A glutamate on an exposed strand of the toxin HigB-2, from Enterobacterales, lay in the middle of the binding site, its backbone hydrogen-bonded to a strand of a 78-residue minibinder.

Target sequence: MEYLLFIETPVFSRERAELLTDDEFRQLQEHLLKNHEQGSTISATGGCKKIRWQREGMGKRGGVRIIYYTITQTGRLYLLLIYPKNKKDDLTPKEKEVLKAISNKLQ

Starting binder: HKSREEELEDLLKEFEKMHKLSPKVRKELDEKLEIGDEAKKKGWIFNVQLLPDEVIITIYKPSGETSIFRIPTNEENN

This is the structural model for those sequences.
């Protein structure tokens, strides 16, 4: 059974509106329904995950990276951050600390 | 063009604010979320956007039909 309630933070909504059309975002949501368990857990973030997704036919850049947090008990997936792959991929210790503070509040 | 650090700091601040939704907005959101539980059983996709001045709930059906509900969170008219 694959059901998720997607919850966008304001930062995610602003950033994805610049990066994706509404149709592309729906395709991302369908991808996450199938693959969210396969995202990479980010150490020191309290369980936040990262997944890469590449939209088809949208030019040379292609891909985005999504940072998200799941609460499997309630079937909720919080969409925290999205950015293009041309940004530095590794998160700094300070960035991980912020994500940990957020995930702690979501529990 | 904000840095990733600045976006994450904004995210923490914004997240702390979302727990301050008024009782009226919380009740309306909860009612729509109950519809979302039934939508999940039908294979619909349920999405919530937590924006500064409103909450937007979008329901995507397999047919391609989309329903959008907007709940204002602005309390200027209290």
């Amino acid at each position: 059974m694959e059901y998720l309630l997607f919850i966008e933070t304001p930062v995610f909504s602003r950033e994805r509106a610049e990066l994706l059309t509404d149709d592309e975002f729906r395709q991302l949501q369908e991808h996450l329904l199938k693959n969210h368990e396969q995202g990479s857990t980010i150490s020191a973030t309290g369980g936040c995950k990262k997944i890469r997704w590449q939209r088809e036919g949208m030019g040379k850049r292609g891909g985005v990276r999504i940072i998200y947090y799941t609460i499997t008990q309630t079937g909720r997936l919080y969409l925290l951050l999205i950015y293009p792959k041309n940004k530095k991929d590794d998160l700094t210790p300070k960035e991980k600390e912020v994500l940990k503070a957020i995930s702690n509040k979501l529990q | 063009h904000k840095s990733r650090e600045e976006e994450l700091e904004d995210l923490l601040k914004e997240f702390e604010k979302m727990h301050k939704l008024s009782p009226k907005v919380r009740k309306e959101l909860d009612e729509k979320l109950e519809i979302g539980d039934e939508a999940k059983k039908k294979g619909w996709i349920f999405n919530v956007q937590l924006l500064p001045d409103e909450v937007i709930i979008t329901i995507y059906k397999p047919s391609g039909e989309t329903s959008i509900f907007r709940i204002p969170t602005n309390e200027e008219n209290n």

The binder's first strand paired with that glutamate, Glu8, and with target Phe6. Its first helix lay along the target's C-terminal helix, and its second reached the target's N-terminal end. Every structure and effect described here came from computation, and none was measured. Each mutant was compared with the reference, the best design up to that point.

## Mutant 1: Phe46Val

Phe46, in the binder's first strand, rested against target Leu5 and paired its backbone with Phe6. Against the reference, Phe46Val was predicted to leave binding about the same, and it was not kept. Valine preserved both interactions, which suggested that the aromatic ring was dispensable.

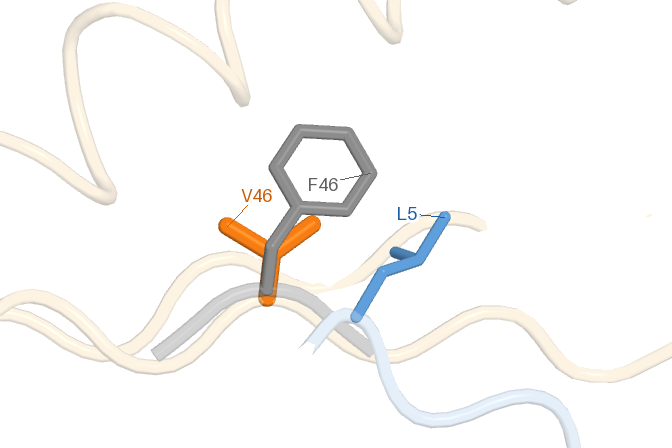
Phe46Val beside target Leu5, with the old side chain in gray, the new one in orange and the target in blue. Each close-up shows one of several predicted models, with close polar atoms joined by dashes; a bond that most other predictions lack is treated as absent in the text.

## Mutant 2: Glu5Lys

Glu5, in the binder's first helix, lay against target Glu95. The Glu5Lys substitution spared predicted affinity, and the reference stood. Lysine only grazed Glu95, so the seemingly attractive charge reversal produced no salt bridge.

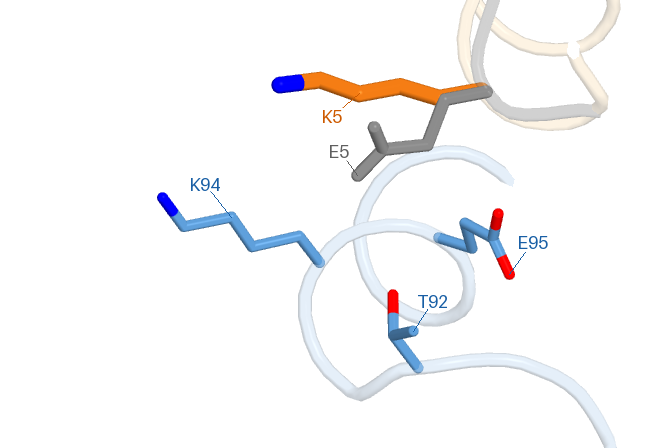
Glu5Lys with target Thr92, Lys94 and Glu95.

## Mutant 3: Asp10Val

Asp10, also in the first helix, brushed target Val11. The short version for Asp10Val: no change in expected binding, and no new reference. Valine made fuller contact with Val11, but nonpolar surface at this fringe position apparently counted for little.

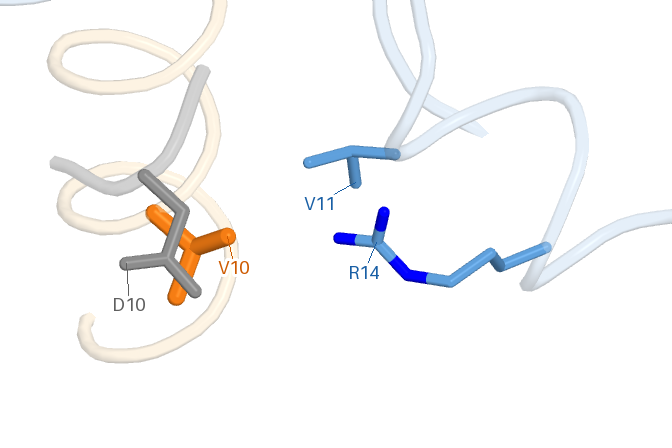
Asp10Val with target Val11 and Arg14.

## Mutant 4: Lys40Val

Lys40, in the binder's second helix, leaned on target Tyr3. Lys40Val was predicted to make a far better binder, and it became the reference. Valine touched target Tyr3, Leu4 and Leu5, while binder Lys41 reached Tyr3 and binder Asp37 formed a salt bridge with target Arg76. Replacing a long, charged side chain with a compact hydrophobic one probably let the helix settle onto this largely nonpolar patch.

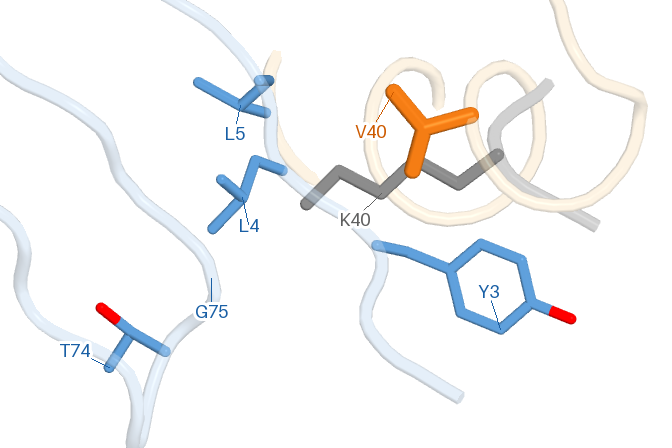
Lys40Val with target Tyr3, Leu4, Leu5, Thr74 and Gly75.

## Mutant 5: Gly36Ile

Gly36, a helical turn from binder Val40, made glancing contact with target Leu5. The Gly36Ile substitution severely compromised predicted affinity and was dropped. Isoleucine found no lasting partner, Val40 lost target Leu5, and the bridge from Asp37 to target Arg76 broke. The added bulk may have pushed the helix out of place.

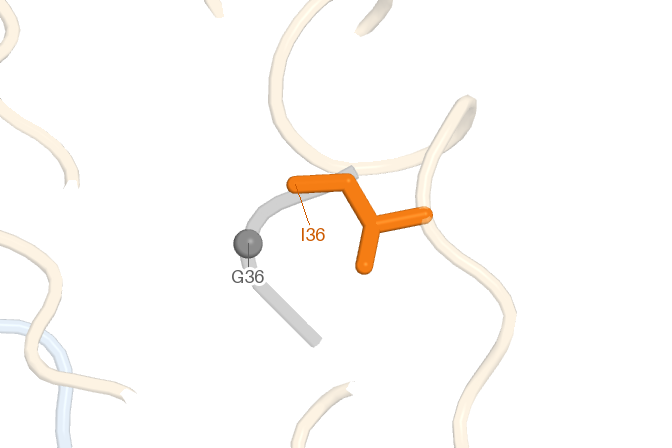
Gly36Ile, with the old binder laid onto the new pose and no target residue near enough to draw.

## Mutant 6: Val40Ile, Phe46Met and Leu51Gln

Binder Val40 covered target Tyr3 through Leu5; on the first strand, Phe46 met target Leu5, and Leu51 skimmed target Pro10 and Ser13. The short version for Val40Ile, Phe46Met and Leu51Gln together: much worse predicted binding, so none was kept. Ile40 missed Leu4, Met46 retained the old contacts, and Gln51 hydrogen-bonded to Ser13. Binder Asp37 and Lys41 lost their partners, hinting at a disturbed second helix, although this mutant alone could not assign the blame.

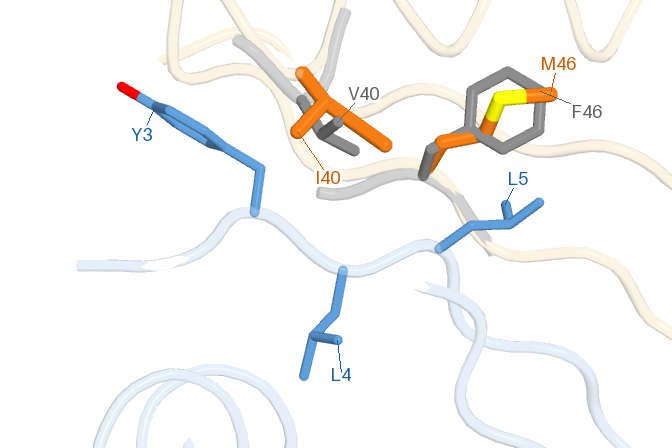
Val40Ile and Phe46Met with target Tyr3, Leu4 and Leu5.

## Mutant 7: Gly36Phe

Binder Gly36 sat just within reach of target Leu5. Against the reference, Gly36Phe was predicted to give a far poorer binder and was set aside. The ring spread over target Tyr3, Leu4 and Leu5, but Val40 lost Leu4 and the bridge to target Arg76 broke again. Both bulky replacements suggested that glycine's value lay in letting the helix approach closely.

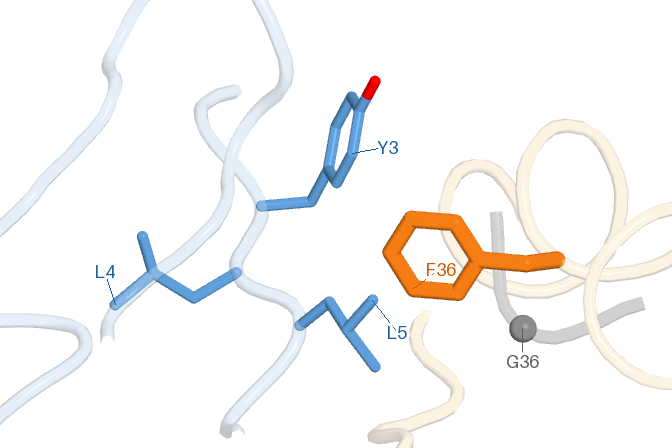
Gly36Phe with target Tyr3, Leu4 and Leu5.

## Mutant 8: Ile45Asn

Ile45, on the binder's first strand, nestled among target Phe6, Arg26 and Gln29. The Ile45Asn substitution sharply reduced computed affinity and was discarded. Asparagine made only faint contact with target Arg26 and Leu33, and binder Gln49 lost its hydrogen bond to target Ser13. A small polar amide was probably a poor substitute for a hydrocarbon beside the Phe6 ring.

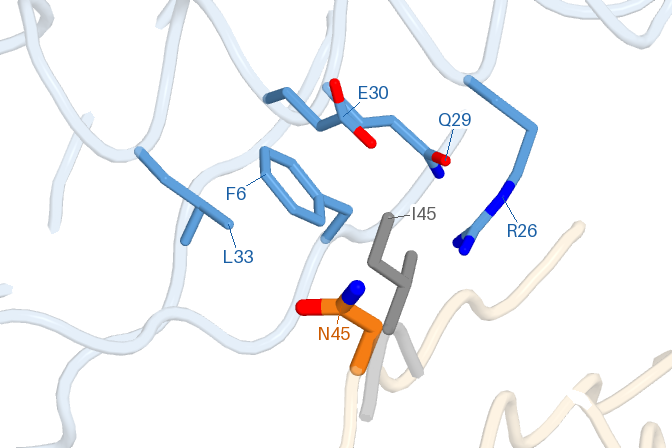
Ile45Asn with target Phe6, Arg26, Gln29, Glu30 and Leu33.

## Mutant 9: His1Lys

His1, at the binder's N-terminal tip, had no persistent contact with the target. The short version for His1Lys: predicted binding unchanged, and the reference with it. Lysine formed a salt bridge with target Glu18, but an ion pair on a presumably mobile, water-exposed terminus may have been worth little.

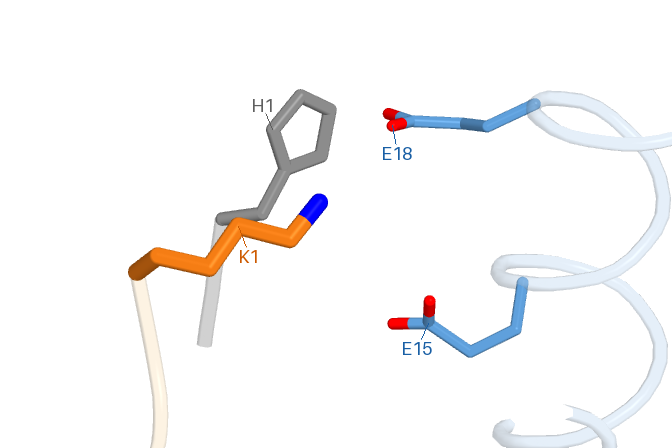
His1Lys with target Glu15 and Glu18.

## Mutant 10: Arg4Asn

Arg4, in the binder's first helix, touched target Leu81, Tyr83 and Leu91, hydrogen-bonded to the backbone of Lys88 and Asp90, and formed a salt bridge with Glu95. Arg4Asn was predicted to bind about as well as the reference, which stayed. Asparagine merely rested against target Lys88. The contacts did not explain why giving up such a network cost so little.

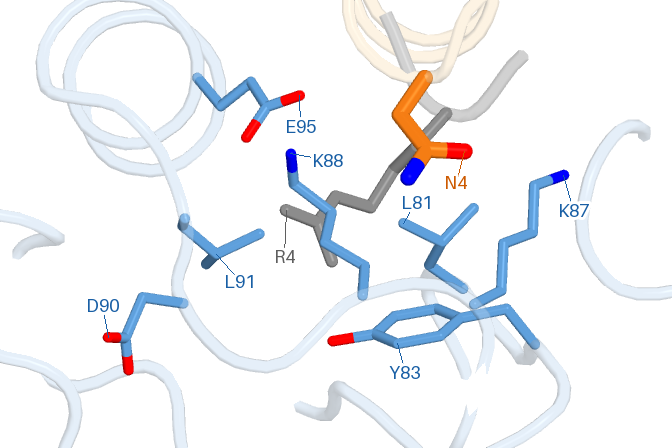
Arg4Asn with target Leu81, Tyr83, Lys88, Asp90, Leu91 and Glu95.

## Mutant 11: Asp10Asn

Binder Asp10 lay at the margin of target Val11 and Arg14. The Asp10Asn substitution left modelled affinity essentially intact and was not adopted. Asparagine still brushed Val11. As with valine earlier, removing the charge seemed not to matter. The salt bridge from binder Glu16 to target Lys105 vanished without evident penalty, as it had in the previous two mutants.

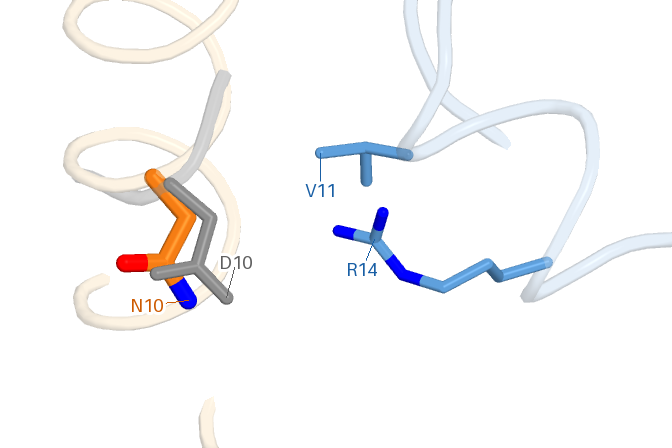
Asp10Asn with target Val11 and Arg14.

## Mutant 12: Val40Ile

Binder Val40 sat against target Tyr3, Leu4 and Leu5. The short version for Val40Ile alone: far weaker expected binding, so valine stayed. Isoleucine reached the same residues, but binder Lys41 came away from Tyr3. That modest change hardly explained so large a loss, though a snug site might have lacked room for an extra carbon. This substitution could have accounted for the outcome of mutant 6.

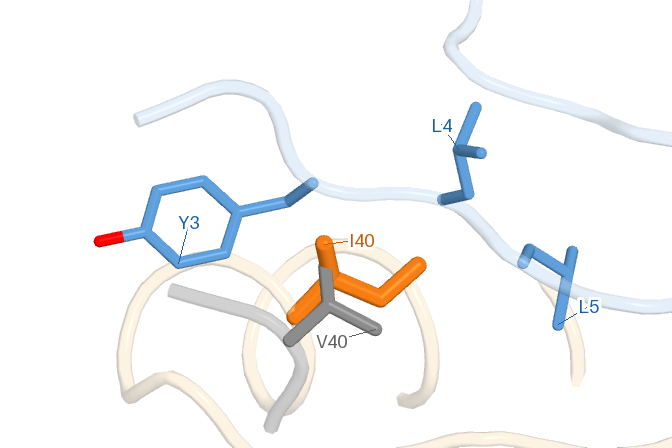
Val40Ile with target Tyr3, Leu4 and Leu5.

## Mutant 13: Ile45His

Binder Ile45 contacted target Phe6, Arg26 and Gln29. Against the reference, Ile45His was predicted to leave a much poorer binder, and it was dropped. Histidine kept Phe6 and hydrogen-bonded to Gln29, but lost Arg26, and binder Gln49 again let go of target Ser13. Together with the asparagine result, this pointed to a preference for an aliphatic side chain that a new hydrogen bond could not offset.

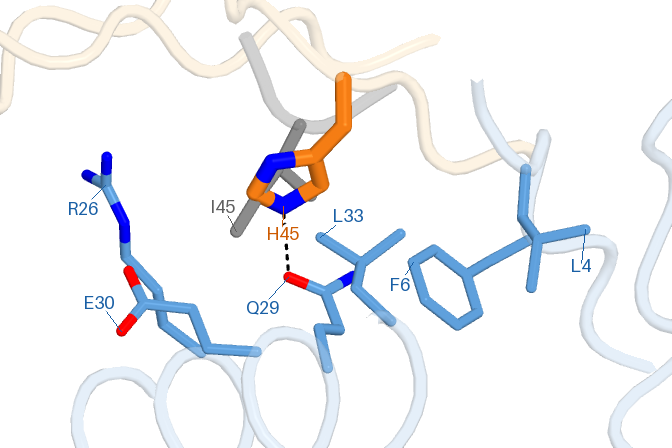
Ile45His with target Leu4, Phe6, Arg26, Gln29, Glu30 and Leu33.

## Mutant 14: Glu7Phe, Phe15Gln and Val48Ile

In the binder's first helix, Glu7 met target Val11 and the like-charged Glu15, while Phe15 lay against target Ile102, Lys105 and Leu106. On the strand, Val48 touched target Ile7 and paired with Phe6 and Glu8. Glu7Phe, Phe15Gln and Val48Ile together compromised predicted affinity and were not kept.

Phe7 held the same neighbors without the repulsion, and Ile48 added target Leu5, but Gln15 only skimmed target Thr9, Ile102 and Leu106. Losing the ring from that hydrophobic surface was a plausible cause, though no mutant isolated it.

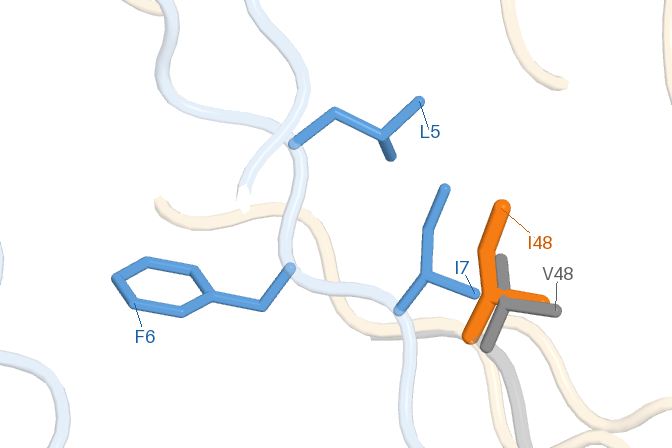
Val48Ile with target Leu5, Phe6 and Ile7.

## Mutant 15: Phe46Val

Binder Phe46 still touched target Leu5 and paired with Phe6, now in a reference carrying Val40. The short version for Phe46Val: better predicted binding, and a new reference. Valine kept both interactions, binder Val48 gained target Leu5, and binder Tyr60 hydrogen-bonded to target Arg26, although Ile45 lost target Phe6 and Gln49 its bond to target Ser13. Since the same substitution had been neutral in mutant 1, the smaller side chain perhaps helped only once Val40 shared the surface around Leu5.

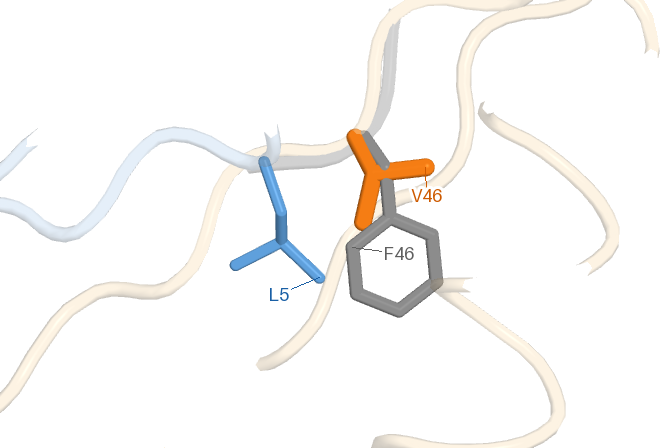
Phe46Val with target Leu5.

## Mutant 16: Ile45Leu

In this reference, binder Ile45 leaned only on target Gln29. Ile45Leu was predicted to leave binding about unchanged, and isoleucine stayed. Leucine reached target Phe6 and Arg26 as well as Gln29. Set beside asparagine and histidine, it suggested that aliphatic character mattered more here than exact branching.

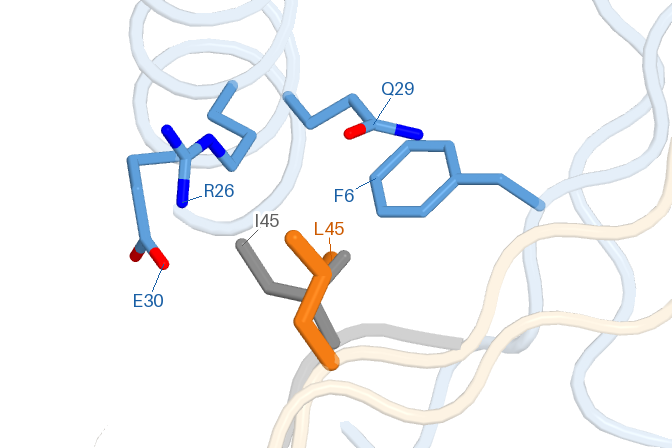
Ile45Leu with target Phe6, Arg26, Gln29 and Glu30.

## Mutant 17: Leu11Ser, Glu14Val and Leu50Val

In the binder's first helix, Leu11 touched target Thr9 and Ile102, and Glu14 grazed target Pro10; on the strand, Leu50 met target Ile7 and paired with Glu8. Leu11Ser, Glu14Val and Leu50Val together boosted predicted affinity, and all were carried forward.

Ser11 hydrogen-bonded to the backbone of target Val11 and joined Val14 against Pro10, while Val50 kept only its backbone pairing. Binder His19 also gained a hydrogen bond to the backbone of target Lys105. Smaller side chains may have let the helix reseat around Pro10, but the credit could not be divided.

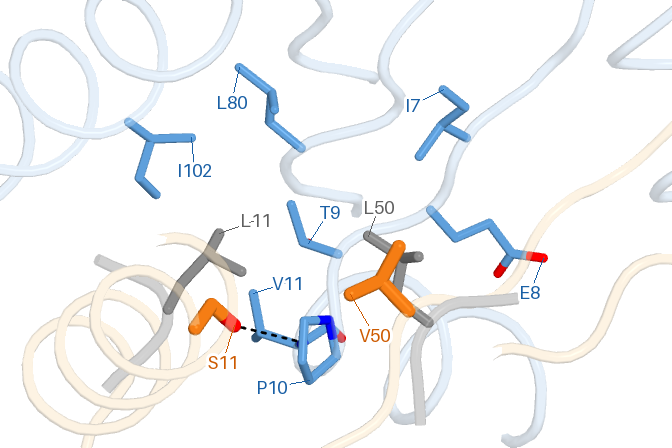
Leu11Ser and Leu50Val with target Ile7 through Val11, Leu80 and Ile102.

## Mutant 18: Leu8Phe

Leu8, in the binder's first helix, fitted against target Glu95, Val98 and Leu99. The short version for Leu8Phe: worse expected binding, so leucine stayed. Phenylalanine kept those neighbors and added target Val11 and Leu81. The contacts gave no clear reason for the loss, though the rigid ring may have crowded the site.

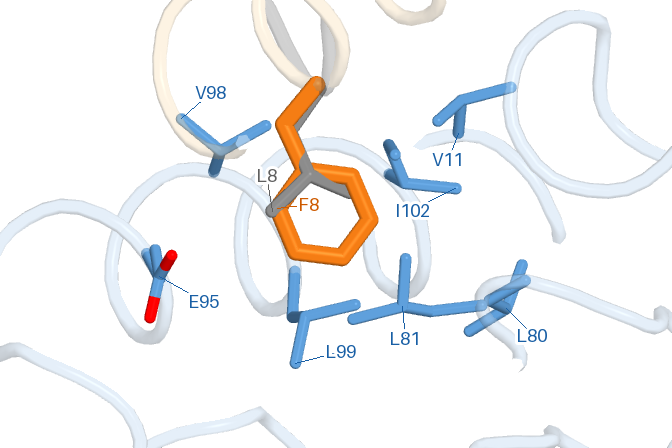
Leu8Phe with target Val11, Leu80, Leu81, Glu95, Val98, Leu99 and Ile102.

## The resulting design and the target's preferences

The best design was mutant 17, carrying Leu11Ser, Glu14Val, Lys40Val, Phe46Val and Leu50Val. It was predicted to bind far better than the start, with a confidently modelled interface.

Final binder: HKSREEELEDSLKVFEKMHKLSPKVRKELDEKLEIGDEAVKKGWIVNVQVLPDEVIITIYKPSGETSIFRIPTNEENN

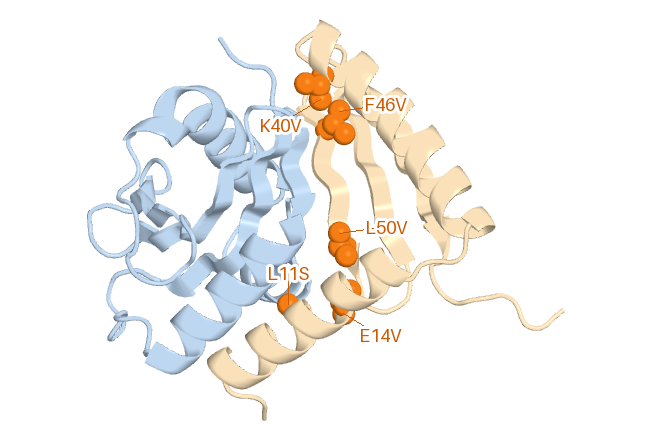
The whole final complex, with the target in pale blue, the binder in pale orange and the side chains that differ from the start as orange spheres.

The predictions favored a binder whose positions 46, 48 and 50 paired with the backbone of target Phe6 and Glu8, with compact side chains around the neighboring nonpolar patch. The clearest preferences were for valine at binder position 40, against target Tyr3 through Leu5, glycine at 36, and isoleucine or leucine at 45. Valine at 46 helped once Val40 was present.

Along the binder's first helix, the predictions favored leucine over phenylalanine at 8. Support for Phe15, and for Ser11 and Val14 alongside the strand's Val50, came only from combined substitutions. Positions 1, 4, 5 and 10 were indifferent to the charge changes tried.

The choices to avoid, by these predictions, were bulk at 36, lysine or isoleucine at 40, and polar side chains at 45. Overall, a close fit of suitably sized side chains appeared to count for more than added contacts or peripheral salt bridges.